The starting design is a helical minibinder of 74 residues that sits against a DUF2849 domain-containing protein from Alphaproteobacteria, mainly through its second helix and the preceding loop. All structures and outcomes here are computed, and none comes from an experiment.

Target: MALQVYTASLLKEGLVAYLCLEDGASSWTSDIRGATAGDGDLLETLKIAAEKAERDNLIIAPYVVDVLEAENGWKATTKREQIRADGPTIALPRDASAASTTDEGRKAA

Starting design: SMMKARILKYLFERLQVLAPQYDPDFKEAFLEKIFRMMSEQGKSEEEIEKEFDEAIDKGAIAGLQALHDKVFNQ

Predicted structure:
């Protein structure tokens, strides 16, 4: 039985994130291995949390990814999603949030 | 809505050149979100394209974030 996690992009950073529920509170992590995976009622709870995060402009474009239990947590079942999950943890270019939007911007691109 | 699709494709291609480090799915979704917000406020598609171009000229993704914040707070 495949379990699913919710993924999205953080609106402010544009970074890949995964939905986590801990102690009844939701948060978004960059590490799929720590995401909350579920089906049935748990997946519905995850859906509600993702929809709220989108309404609150915390994330954008939430969708589910099929995962399998691996040694250190969850692993995506498709190569596309494995690459996306293992993508750079390098922060967005520091100039994207600052001076490059206002004048002779330096871009890390 | 054929004009919308052409505008979004054009804007996306601009972002692919100017902000290649960002996830393509994020760029596409962000353009769609802001486009929808401005359209719901009654702006014409020509007006929307112009505002997007100006925002991207100012700072690519950071320019879009500023545009989003402006439109969201209206």
């Amino acid at each position: 039985m495949a379990l699913q996690v919710y993924t999205a992009s953080l609106l402010k950073e544009g970074l890949v994130a995964y939905l986590c529920l801990e102690d009844g509170a939701s948060s978004w992590t960059s590490d799929i291995r720590g995401a909350t995976a579920g089906d049935g009622d748990l997946l519905e709870t995850l859906k509600i949390a993702a929809e709220k995060a989108e309404r609150d402009n915390l994330i954008i474009a939430p969708y589910v990814v099929d995962v399998l239990e691996a040694e250190n947590g969850w692993k995506a079942t498709t190569k596309r999603e494995q690459i996306r999950a293992d993508g750079p943890t390098i922060a967005l270019p520091r100039d994207a949030s600052a001076a490059s939007t206002t004048d002779e911007g330096r871009k890390a691109a | 809505s054929m004009m919308k699709a052409r505008i979004l494709k054009y804007l996306f291609e601009r972002l692919q050149v100017l902000a290649p480090q960002y996830d393509p799915d994020f760029k596409e979704a962000f353009l769609e979100k802001i486009f929808r917000m401005m359209s719901e406020q009654g702006k014409s598609e020509e007006e929307i394209e112009k505002e997007f171009d100006e925002a991207i000229d100012k700072g690519a993704i950071a320019g879009l974030q500023a545009l989003h914040d402006k439109v969201f707070n209206q």

On the binder's second helix, Phe26, Ala29, Phe30 and Lys33 cover a hydrophobic patch around target Leu11 and Ile60, and Lys33 also hydrogen bonds to target Asn57. Beside them, binder Tyr22 rests on target Gly14 and Leu92, while binder Asp23 and Asp25 form salt bridges with target Arg84 and Arg80, respectively. From the fourth helix, binder Gln65 hydrogen bonds to the backbone of target Lys12. Each step makes one change to the template, the best binder so far.

The first step, G59T, replaces a loop glycine that has no stable contact with the target. The variant is predicted to bind worse. It cannot be placed reliably, possibly because the loop needs a backbone shape that glycine adopts more easily than branched threonine.

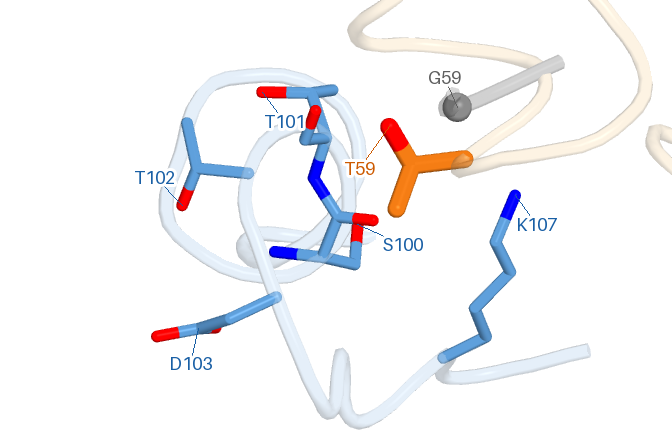
G59T is overlaid on the earlier pose, with the old residue gray, the new one orange, and target Ser100 to Asp103 and Lys107 blue. In every panel, a dashed line is a polar contact in that particular model; only those that persist from model to model count as bonds in the text.

F72M alters a fourth-helix residue that only grazes target Asn57. Predicted binding is essentially unchanged, and the template keeps Phe72. Methionine makes the same marginal contact, suggesting that neither nonpolar side chain offers the amide much.

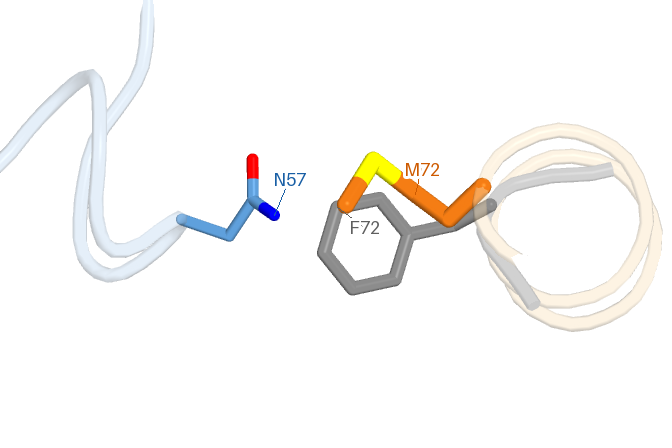
F72M is shown beside target Asn57.

R14Y changes an arginine in the first helix that makes no lasting target contact. The result is inferior by the score. No dependable pose emerges, and the interface contacts do not explain the loss.

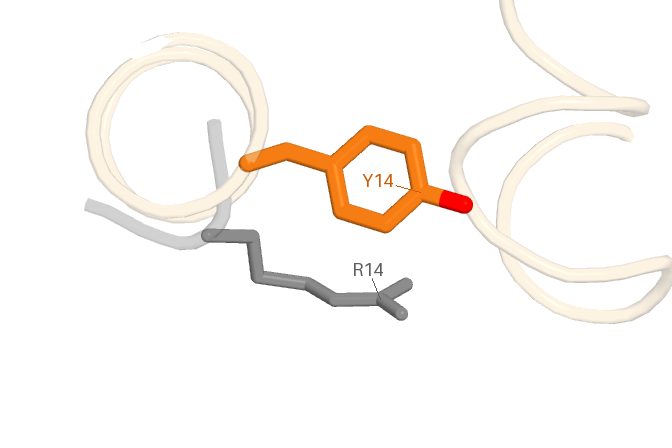
R14Y is shown with no target residue near enough to draw.

F26N puts a small amide in place of the ring lying against target Ser9, Leu11, Gly14 and Ile60. This is predicted to impair binding. The binder has no clear placement, probably because asparagine is too short and polar to cover that patch.

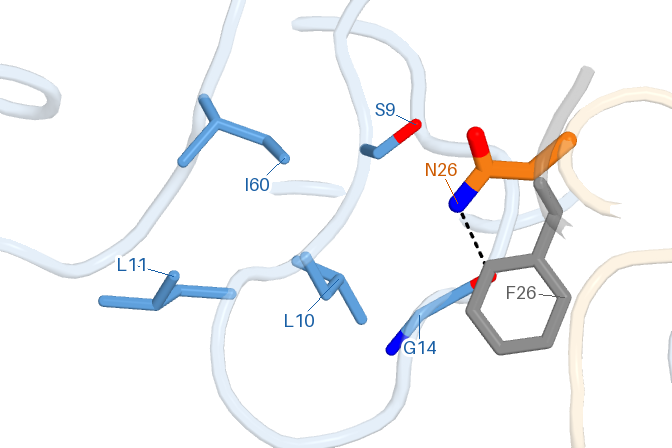
F26N is shown among target Ser9, Leu10, Leu11, Gly14 and Ile60.

D25Q exchanges the aspartate paired with target Arg80 for a longer, neutral side chain. The variant is predicted to bind better and becomes the template. The binder shifts, and its Gln25 both lies against target Tyr63 and hydrogen bonds to it. Reaching the tyrosine appears to be worth more than the salt bridge.

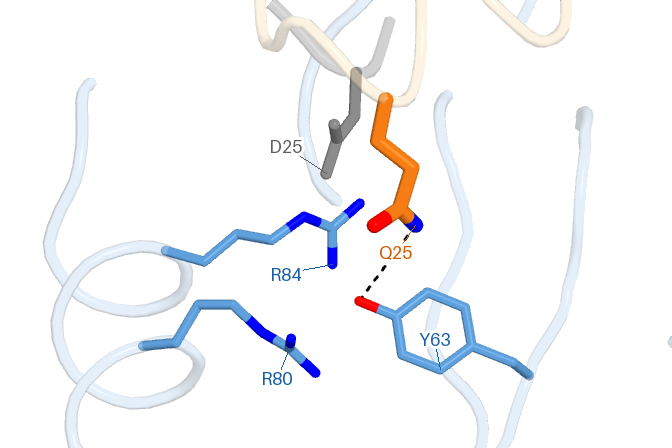
D25Q appears with target Tyr63, Arg80 and Arg84.

D23E lengthens the acidic loop residue that pairs with target Arg84. The change is predicted to improve binding and is carried forward. Glu23 keeps the salt bridge and adds a hydrogen bond to target Ser9. That bond is absent from later models, so an easier reach to the arginine may be the more lasting benefit.

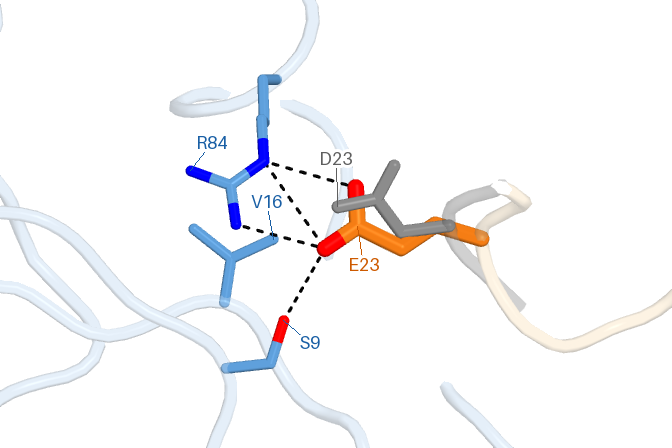
D23E appears with target Ser9, Val16 and Arg84.

F26L substitutes an aliphatic side chain for the ring on target Ser9, Leu11, Gly14 and Ile60. The variant is far inferior by the score. It finds no reliable pose, which suggests that hydrophobicity alone cannot replace the broad, flat face of phenylalanine.

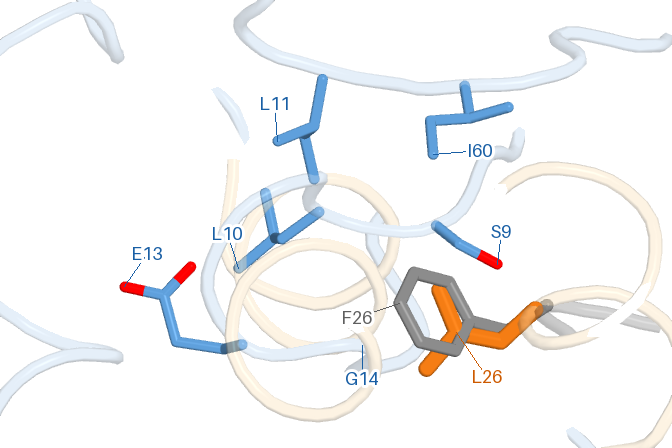
F26L is overlaid on the earlier pose near target Ser9, Leu11, Gly14 and Ile60.

Q25A trims the glutamine that, in the current template, leans on target Tyr63 and hydrogen bonds to both it and target Arg80. This is predicted to impair binding severely. Ala25 holds no consistent contact, presumably because a methyl group has neither the length nor the polar atoms required.

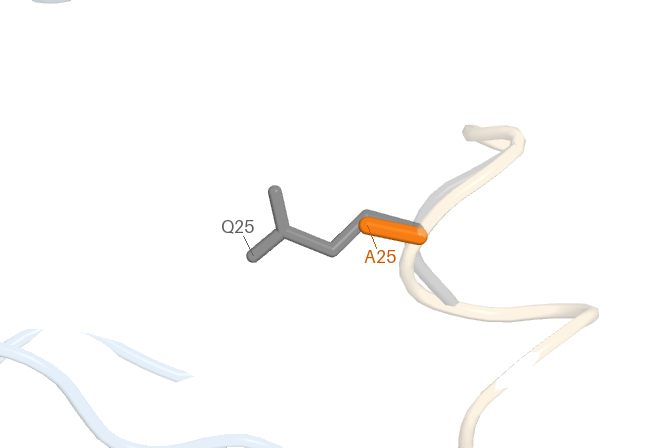
Q25A is shown with the old binder overlaid on the new pose and no target residue within drawing range.

A29T enlarges the alanine resting on target Ile60. The design is predicted to bind much worse. Thr29 touches target Ile60 and Ala61, but binder Lys33 loses its packing against target Leu11. The added bulk may keep the helix from seating closely.

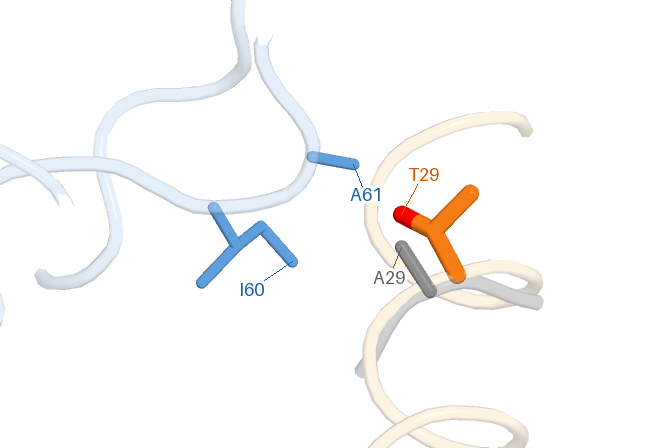
A29T is drawn with target Ile60 and Ala61.

F72N swaps the ring that brushes target Asn57 for an amide. The variant is superior by the score, so Asn72 joins Glu23 and Gln25 in the template. It hydrogen bonds to target Asn57, likely supplying the polar partner that phenylalanine and methionine cannot.

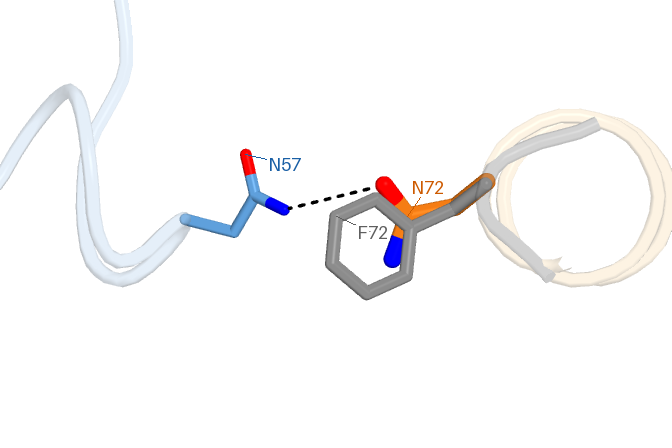
F72N is drawn with target Asn57.

Q65L replaces the glutamine that now hydrogen bonds to the backbone of target Leu11 and Lys12. The variant is predicted to bind about as well, and Gln65 stays. Leucine only skims target Leu11, Lys12 and Arg94, and binder Ala29 comes off target Ile60. The contacts do not explain why these losses cost so little.

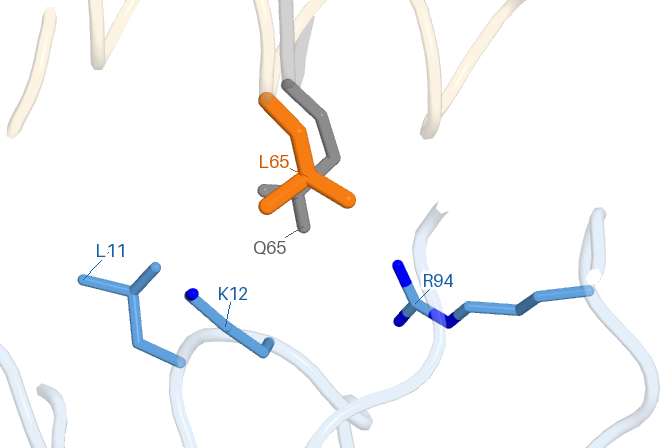
Q65L is shown near target Leu11, Lys12 and Arg94.

F26L is tried again with Asn72 in place, where Phe26 still covers target Ser9, Leu11, Gly14 and Ile60. Once more it is predicted to bind far worse. The placement is again uncertain, so the added hydrogen bond apparently cannot make up for the ring.

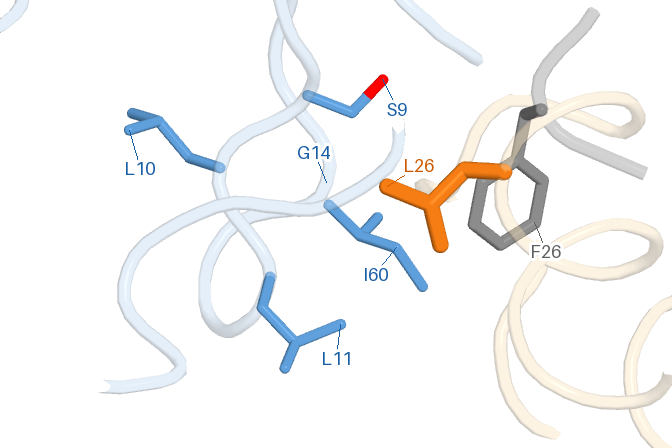
F26L is shown among target Ser9, Leu10, Leu11, Gly14 and Ile60.

A29F puts a large ring where alanine meets target Ile60. By the score, the result is greatly inferior. Phe29 lies on target Ala61 instead, and binder Tyr22 gains a contact with target Ile90. Together with the threonine result, this suggests that the site suits only a very small side chain.

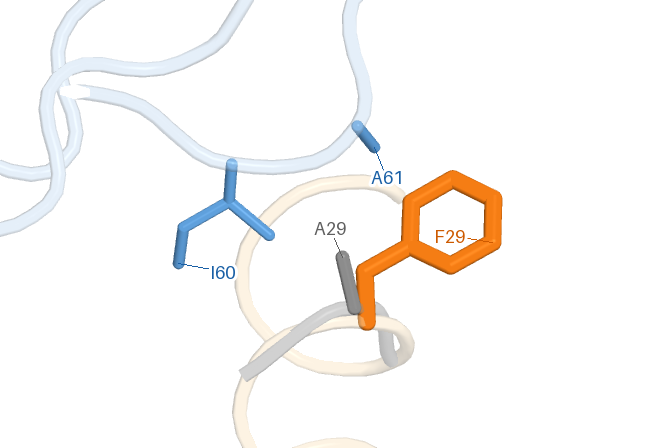
A29F appears beside target Ile60 and Ala61.

E23M removes the charge from the glutamate that lies along target Arg84 and forms a salt bridge with it. The change is predicted to impair binding sharply. No trustworthy pose remains, and since methionine is similar in length, the missing carboxylate is the likely cause.

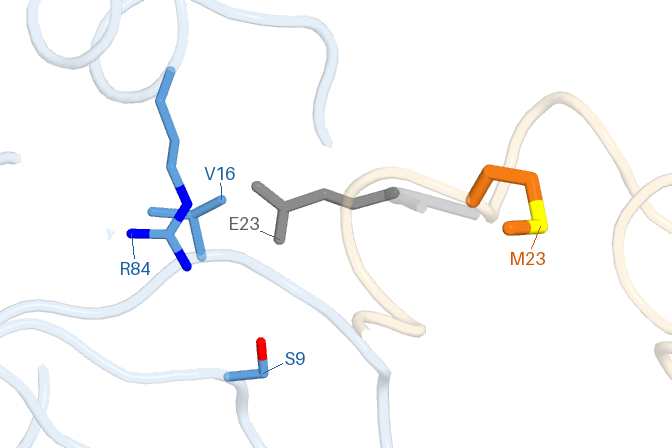
E23M is overlaid on the earlier pose with target Ser9, Val16 and Arg84.

Q25D restores the starting residue where glutamine now hydrogen bonds to target Tyr63 and Arg80 and rests against target Tyr63 and Arg84. The reversion is predicted to bind much worse. Asp25 regains the salt bridge to target Arg80 but nothing else, and binder Phe26 slips off target Leu11. The shorter acid may hold the helix in a position less suited to the hydrophobic patch.

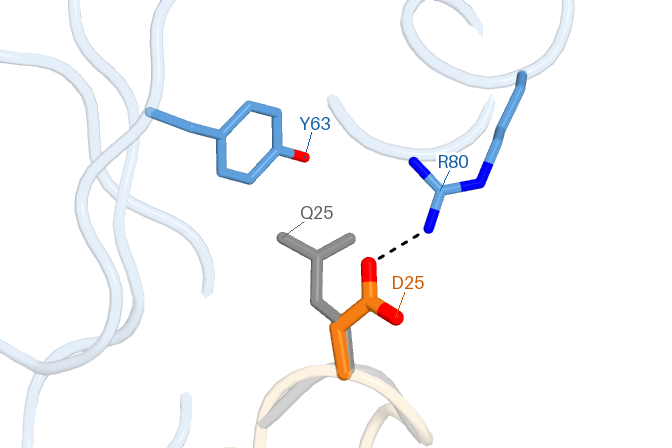
Q25D is shown with target Tyr63 and Arg80, the old binder overlaid on the new pose.

Y22S shrinks the loop tyrosine that covers target Gly14. This design is far inferior by the score. Ser22 has no persistent contact, and binder Asn72 loses its hydrogen bond to target Asn57. Glycine leaves the backbone exposed, and a ring lying there may steady the whole binder.

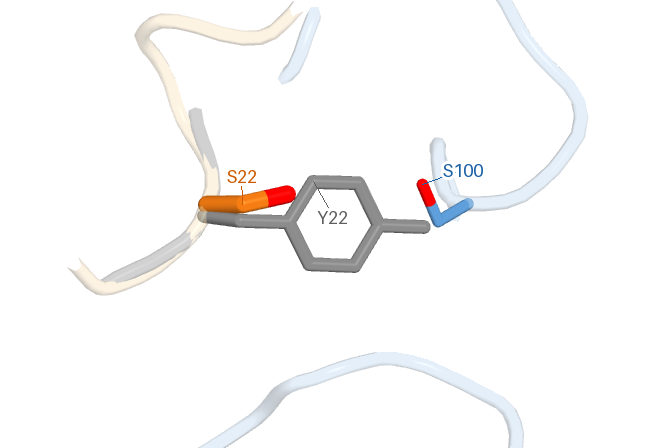
Y22S is shown with target Ser100, the old binder overlaid on the new pose.

F30W widens the ring that sits on target Leu11 and Ile60. The variant is predicted to bind worse. Trp30 keeps both contacts and hydrogen bonds to the backbone of target Leu11. However, binder Gln65 loses its bond to that backbone, binder His68 loses its contact with the same leucine, and binder Gln25 no longer lies against target Tyr63. The larger indole seems to disturb more than it adds.

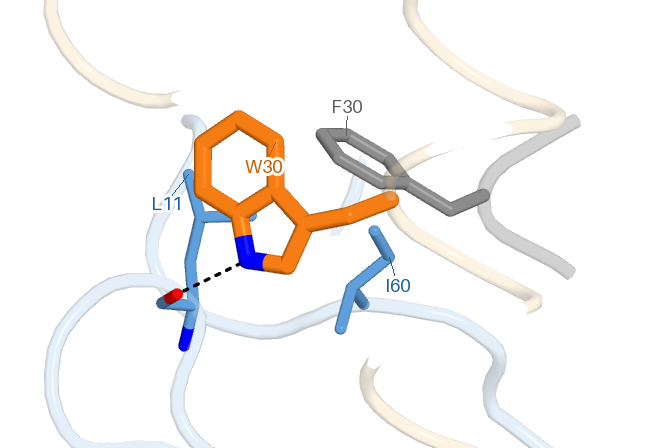
F30W is drawn with target Leu11 and Ile60.

E23R reverses the charge of the glutamate paired with target Arg84. It is predicted to impair binding greatly. Arg23 lies on target Val16 instead, the binder moves, and its Gln25 loses both the packing with target Tyr63 and the hydrogen bond to target Arg80. Repulsion between arginines plausibly compounds the loss of the salt bridge.

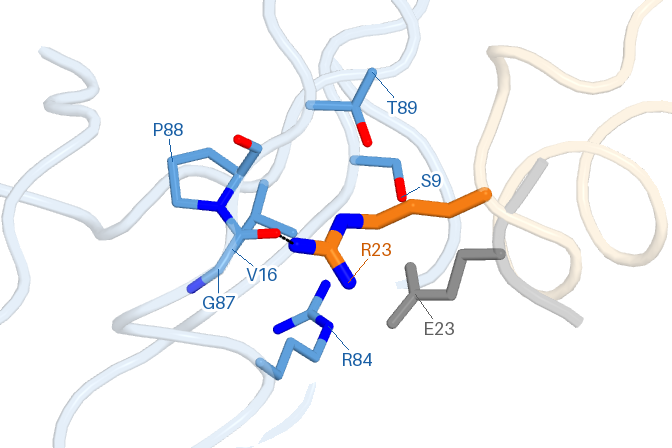
E23R is drawn with target Ser9, Val16, Arg84 and Gly87 to Thr89.

The best design carries D23E, D25Q and F72N. It has a confidently modelled interface and is predicted to bind far better than the start.

Final design: SMMKARILKYLFERLQVLAPQYEPQFKEAFLEKIFRMMSEQGKSEEEIEKEFDEAIDKGAIAGLQALHDKVNNQ

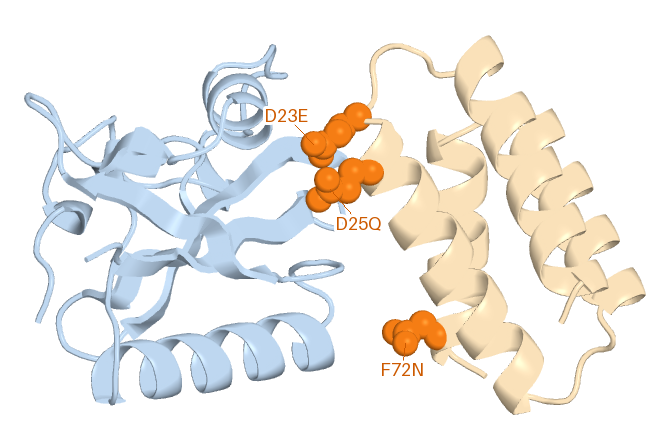
The final complex is shown with the target pale blue, the binder pale orange, and the side chains changed by D23E, D25Q and F72N as orange spheres.

The predictions favor a binder that covers target Leu11 and Ile60 with phenylalanines at positions 26 and 30, keeps a small alanine at 29, and lays Tyr22 over target Gly14. Around this core, they favor glutamate at 23 for target Arg84, glutamine at 25 for target Tyr63 and Arg80, and asparagine at 72 for target Asn57. Binder Lys33 and His68 also touch the patch but are untested, while position 65 tolerates leucine. At the interface, the predictions argue against removing the rings at 22 or 26, adding bulk at 29 or 30, neutralizing or reversing the charge at 23, and shortening 25. They also favor keeping binder Arg14 and Gly59, although neither holds a steady contact with the target.